# Changing a nanobody against the Btk PH domain

Let's begin with our starting design, a 112-residue nanobody that sits across strands and loops of the PH domain of the tyrosine-protein kinase Btk from Drosophila melanogaster. Every structure and binding effect we discuss is computed, and none is measured.

Here is the target: DVVKSGSMVKRAQNKKRFTPVNYKHRWFELTKRTFSYFDVENVERRRERGRIHLKGVRLVEEATVSGEGGDPFAPDGYPFQVGYCEISASANSHQLENGNGGGSGVGIEGQQSGRAVPQYTLYVIANSEKERSEWIRAIRQVCE

And here is the starting binder: EVQLVESGGGLVQAGGSLRLSCVASGIITNKNLLAWYRQPPGNERDWVATIFGRLILYADSVKGRFTVSRDNAKNTLYLQMNSLEPEDTATYYCWDNLRQIWGQGTLVTVSS

Here is the predicted structure of the unmutated complex.
Amino acid sequence: DVVKSGSMVKRAQNKKRFTPVNYKHRWFELTKRTFSYFDVENVERRRERGRIHLKGVRLVEEATVSGEGGDPFAPDGYPFQVGYCEISASANSHQLENGNGGGSGVGIEGQQSGRAVPQYTLYVIANSEKERSEWIRAIRQVCE
Amino acid sequence: EVQLVESGGGLVQAGGSLRLSCVASGIITNKNLLAWYRQPPGNERDWVATIFGRLILYADSVKGRFTVSRDNAKNTLYLQMNSLEPEDTATYYCWDNLRQIWGQGTLVTVSS
């Protein structure tokens, strides 16, 4: 059951040195359990490119306008970020290769002092301030 | 209510060029994610290009041949199509993501 959906731009997970920041146009769907994104290539048969299980979400907040931290080519828009940890229930799947950056060193620190420390961050750019606020609210509500 | 109206389609020989326009009846800005899609005869609607602020993205099949641009003063999105191939034959639609609306489409036919 899709609670909210729409097209937004996301930052691709690219960790190699000297690699430019890449952005992808994706279709996003929020359910009570997942926040997923799909190719926009075919309107009627969208292939899933990534999935975040909401139990793993640690943080949903506005992000700085593009270019902070050395990205001069980020699109104009209204960014927000979703910090999350992987949920290991689907160990027999290769879903993690869809740009979510499988495997991370961040997860080790997520258990210190009771602070929630996400392993990964999904950086998403909404089309308006209202749309950004609506997405943040929707995701937070489902995570409660 | 905002509407999108595409124009510029027609019949063209392979190797030729066409420029499509999509005029919005309301204001568009760099904050609108705008896109071109196309629907080949008997097929589903496929993504062609997106423009969102300074970000411009193309489907692999059109890279290097098609150029998307916008003129916000005229509330118009453009698609310049060069080196057209018969496989580019389709009805072309513009999409305004902010408003979640499609245009009516303009038919492009590329003959061999």

We number each chain sequentially, without an antibody scheme. The binder's CDR2 loop covers the target's V9, Y23, K24 and H25 and reaches the loop around P75. CDR1 meets target H25 and Y78, CDR3 meets S7, and the framework leans on the target loop around N42. We compare each mutant with the best design so far, which we call the reference.

## 1. F52R

We replace the binder's F52, in CDR2, with arginine. Its ring rests against target V9, D76, G77 and I125.

Relative to the reference, F52R is predicted to weaken the association. No reliable pose emerges, so we can only infer that a charged side chain suits the hydrophobic V9 and I125 poorly.

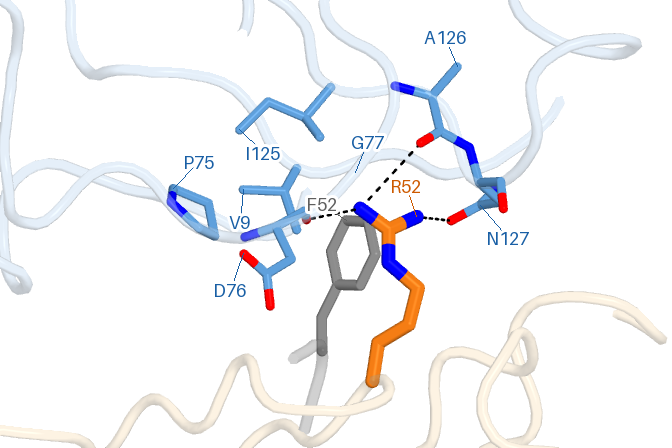
F52R, with the old side chain gray, the new one orange, and target residues including V9, D76 and I125 blue. The close-ups each come from a single predicted structure, whose polar contacts are dashed; the description keeps to bonds found in a majority of the models.

## 2. T50Q and L57A

Both changes lie in CDR2. T50 touches and hydrogen-bonds to target H25, while L57 lies against target K24 and H25.

By the model's reckoning, this mutant is a weaker binder than the reference. Its placement is uncertain. Glutamine may crowd the histidine, or alanine may leave it uncovered, but we cannot separate the two.

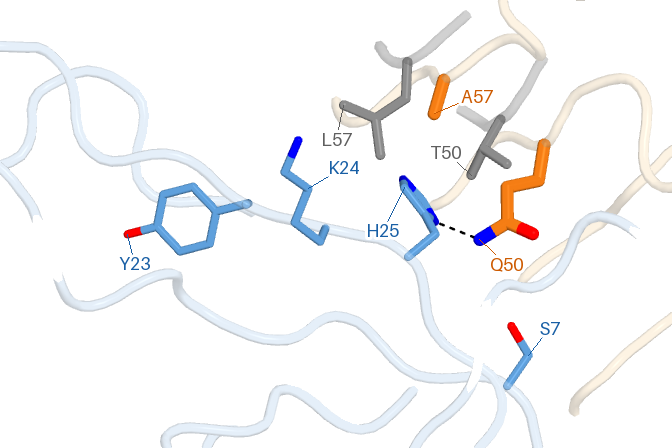
T50Q and L57A beside target S7, Y23, K24 and H25.

## 3. R54N

R54, in CDR2, forms a salt bridge with target D76 and hydrogen-bonds to the backbone of target P72 and A74. We make it asparagine.

The predicted effect on binding is likely neutral, and the reference stays. N54 only grazes that loop, while binder F52 picks up target P75. Those attractive arginine contacts apparently bring little net benefit.

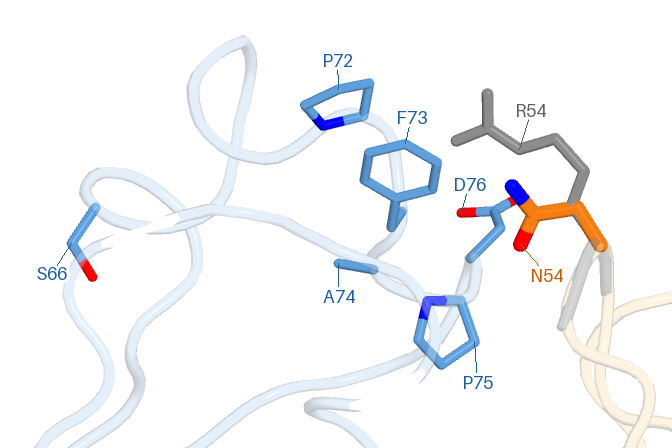
R54N beside the target loop from P72 to D76.

## 4. Q100K

Now to CDR3, where Q100 has no consistent partner on the target. We make it lysine.

Relative to the reference, Q100K is predicted to strengthen the association, so we carry it forward. K100 has no consistent partner either, although binder L98 now touches target N127. Longer-range electrostatics might help, but the contacts don't settle it.

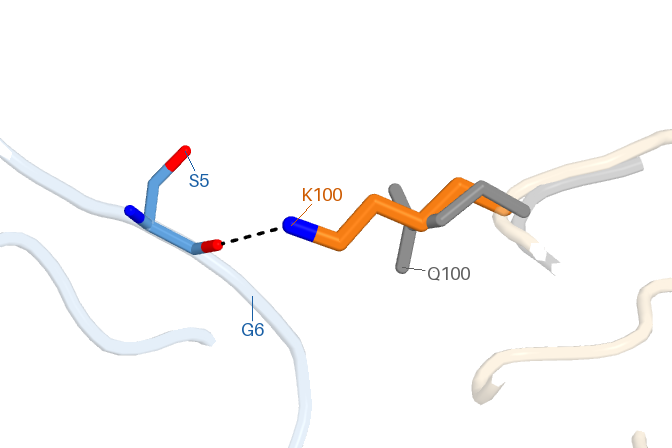
Q100K with target S5 and G6.

## 5. L33P and K100E

L33, in CDR1, rests on target H25, and its backbone hydrogen-bonds to target N127. It becomes proline, while the unpartnered K100 becomes glutamate.

The model makes this a far weaker binder than the reference, and cannot place it reliably. Proline restricts the backbone and lacks an amide hydrogen, and glutamate reverses the charge we just added. Either could be responsible.

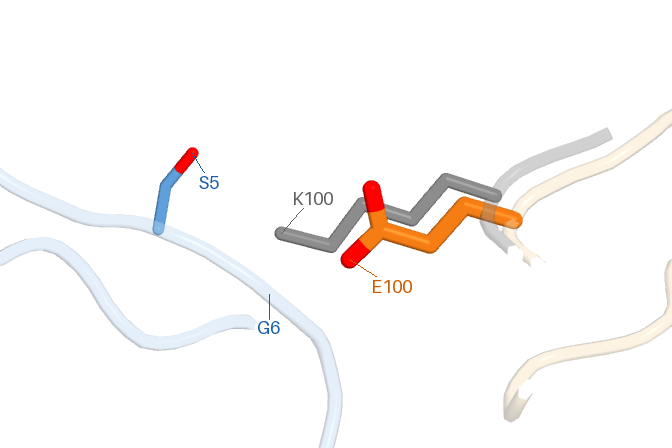
K100E with target S5 and G6.

## 6. L57F

Back in CDR2, we swap L57, which lies against target K24 and H25, for phenylalanine.

The computed binding outlook is likely neutral, so we keep leucine. The ring holds both contacts and adds target Y23, but binder L55 loses target V9. Perhaps the gain and the loss cancel.

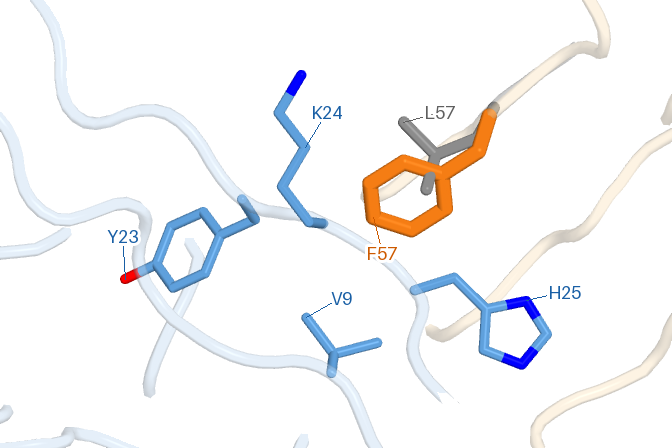
L57F beside target V9, Y23, K24 and H25.

## 7. L57F and L98A

We repeat that change over target K24 and H25, and also shorten the binder's L98, the CDR3 residue touching target N127.

Together, the changes are predicted to strengthen the association, and both enter the reference. F57 again reaches target Y23, A98 only brushes N127, and framework E44 and D46 lose their hydrogen bonds to target N42. Since L57F alone is neutral, the comparison points to L98A. Leucine may be too bulky there.

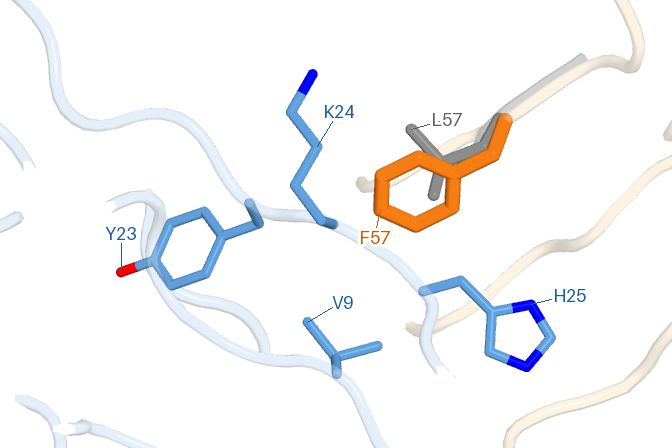
The L57F change of this pair, with target V9, Y23, K24 and H25.

## 8. L55D and N97L

L55, in CDR2, contacts target Y23 and P75. N97, in CDR3, touches target S7 and N127 and hydrogen-bonds to the S7 backbone. They become aspartate and leucine, respectively.

By the model's reckoning, this mutant binds far more weakly than the reference. The pose shifts, and neither new residue holds on to the target. We have put charge on a hydrophobic contact and removed a hydrogen-bonding side chain, and either might dislodge the binder.

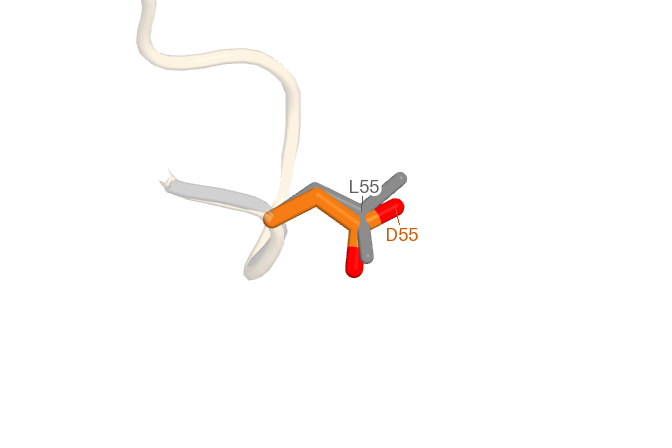
L55D, with the old binder laid onto the new pose and no target residue near enough to draw.

## 9. T50A

Here we change only T50, the CDR2 residue that touches and hydrogen-bonds to target H25. It becomes alanine.

The predicted binding outlook is strongly negative. Alanine has no hydroxyl and scarcely reaches H25, and a new contact between binder L55 and target P20 does not compensate. Threonine probably supplies the hydrogen bond and the reach this histidine needs.

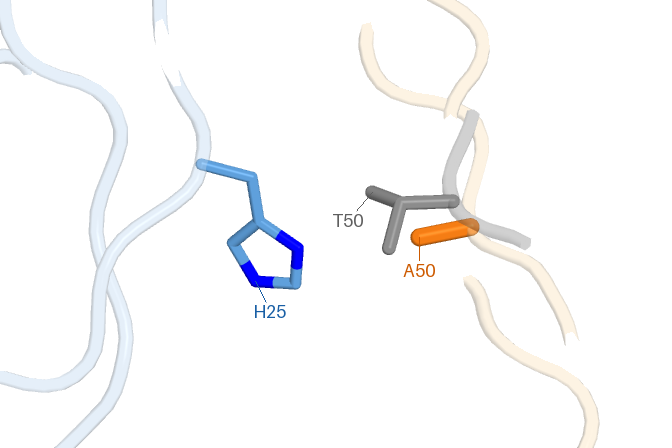
T50A beside target H25.

## 10. L55S and F57E

Within CDR2, L55 covers target Y23 and P75, and F57 covers target Y23, K24 and H25. We make them serine and glutamate.

Relative to the reference, the pair weakens the modelled association. S55 hardly reaches its old partners, while E57 touches K24 and hydrogen-bonds to the H25 backbone. That bond seems not to repay the lost hydrophobic packing, though we cannot apportion the cost.

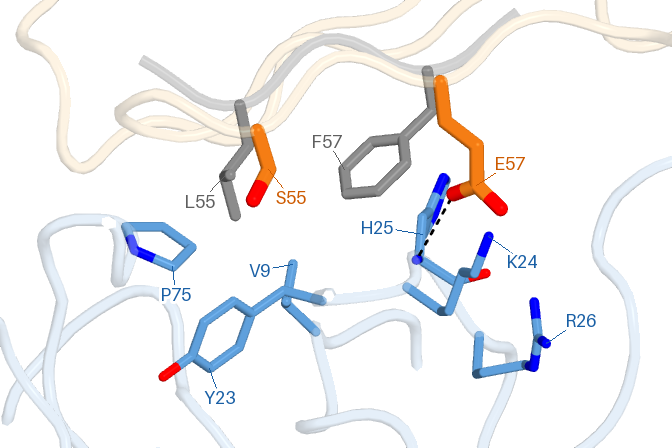
L55S and F57E with target residues including Y23, K24, H25 and P75.

## 11. R54L

In the current reference, R54 of CDR2 only skims target P72, F73 and A74. We try leucine.

The model rates this mutant a stronger binder, and it becomes the reference. Yet L54 merely grazes F73. The new contacts are at target N127, which gains hydrogen bonds from binder N97 and the K31 backbone, plus contact with A98, while losing its bond to the L33 backbone. Since asparagine at 54 is neutral in the earlier design, removing the charge seems insufficient. Leucine may act indirectly, by reseating the binder.

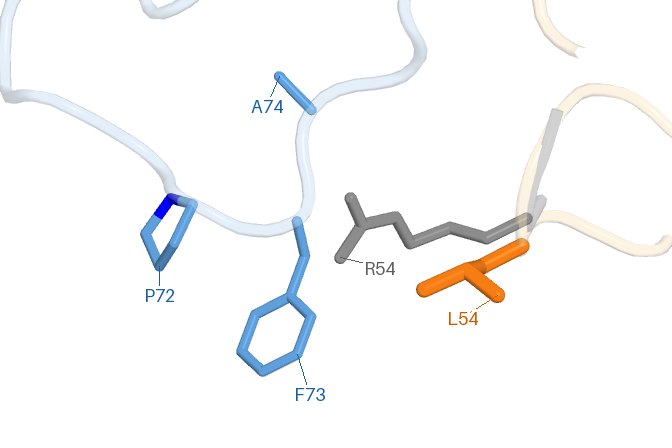
R54L beside target P72, F73 and A74.

## 12. L33I

We turn L33, the CDR1 residue resting on target H25, into its isomer, isoleucine.

The computed outlook for binding is strongly negative. Notice that I33 keeps H25, adds target M8 and V9, and hydrogen-bonds to N127 through its backbone. Elsewhere, binder Y37 gains target V43, but binder K31 loses its bond to N127 and A59 leaves target E41. Branching next to the backbone may shift CDR1, although the contacts alone don't explain so large a drop.

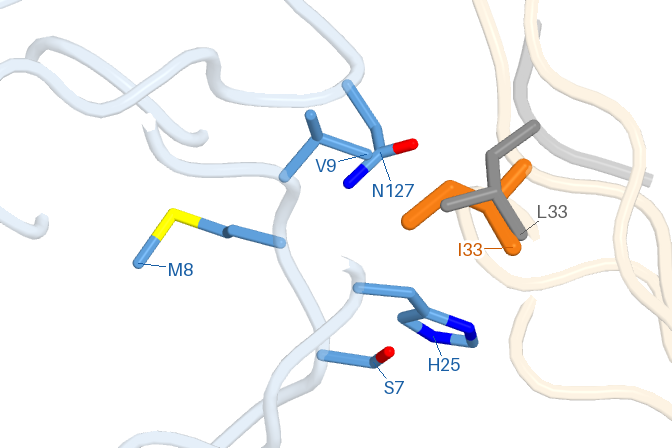
L33I among target S7, M8, V9, H25 and N127.

## 13. L33Y and L55P

L33, on target H25, now becomes tyrosine, and L55, on target Y23 and P75, becomes proline.

Relative to the reference, these changes are predicted to weaken the association greatly. We get no trustworthy pose. Tyrosine may be too large for its place in CDR1, proline may distort CDR2, or both.

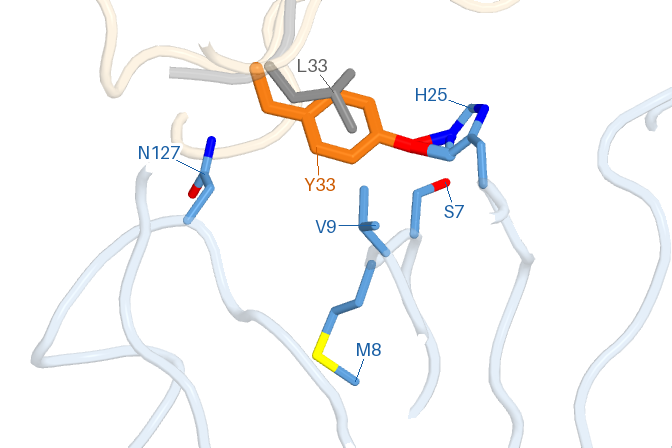
L33Y among target S7, M8, V9, H25 and N127.

## 14. A98L

A98, in CDR3, now sits against target N127. We put the original leucine back.

By the model's reckoning, this is a far weaker binder than the reference. Leucine still touches N127, but that residue's hydrogen bond moves from the binder's K31 backbone to L33. The binder gains contacts at target Y78 and V43 and loses others at E41 and N42. As in mutant 7, a small side chain seems to seat better.

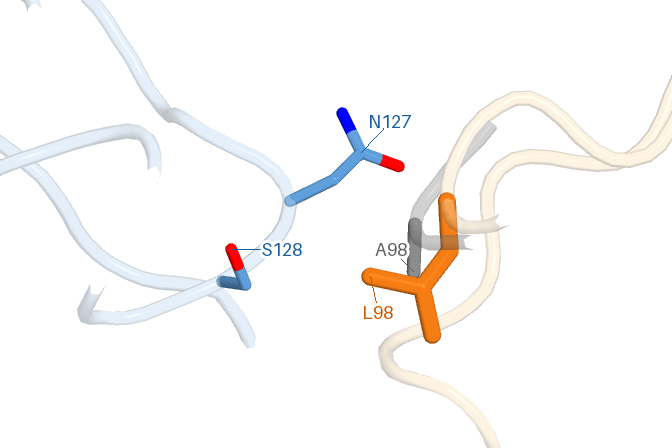
A98L beside target N127 and S128.

## 15. F52Q and L55V

In CDR2, F52 lies against target V9, P75 and I125, and L55 against target Y23 and P75. They become glutamine and valine.

The predicted binding outlook is strongly negative. The binder adopts another pose, with neither residue in lasting contact. Reduced hydrophobic coverage is a plausible cause, but neither change is tested alone.

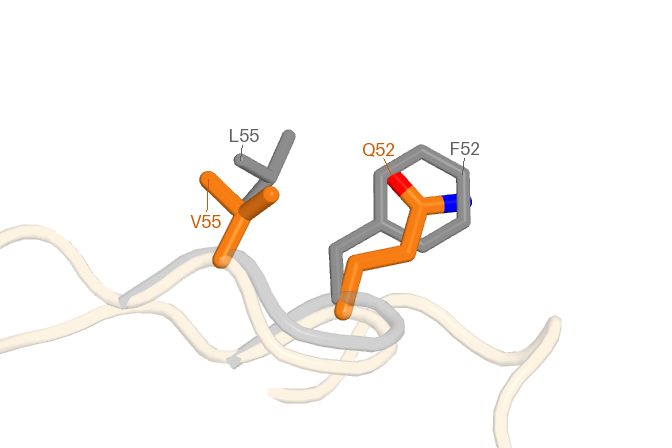
F52Q and L55V, with the old binder laid onto the new pose and no target residue near enough to draw.

## What this target wants

Our best design is mutant 11, carrying R54L, L57F, L98A and Q100K. It is predicted to bind far better than the start, with a confidently modelled interface.

Here is its sequence: EVQLVESGGGLVQAGGSLRLSCVASGIITNKNLLAWYRQPPGNERDWVATIFGLLIFYADSVKGRFTVSRDNAKNTLYLQMNSLEPEDTATYYCWDNARKIWGQGTLVTVSS

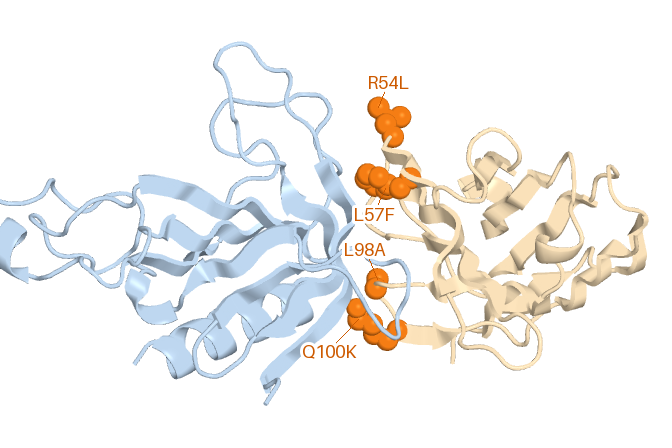
The final complex, with the target pale blue, the binder pale orange and the changed side chains as orange spheres.

The predictions favor a binder that meets target H25 with threonine at 50 and leucine at 33. They favor hydrophobic cover alongside, with binder F52 on target V9, P75 and I125, binder L55 on target Y23 and P75, and leucine or phenylalanine at 57. Our evidence for L55 comes only from paired changes.

Around target N127, they favor a small alanine at binder position 98, with hydrogen bonds from N97 and the K31 backbone in the final model. They also favor leucine at 54, despite its scant contact, and lysine at 100, which in that model forms a salt bridge with target E131.

So the predictions advise against polar or charged replacements for the binder's F52, L55 and F57, against losing the hydroxyl at 50, against reshaping the side chain at 33, and against bulk at 98.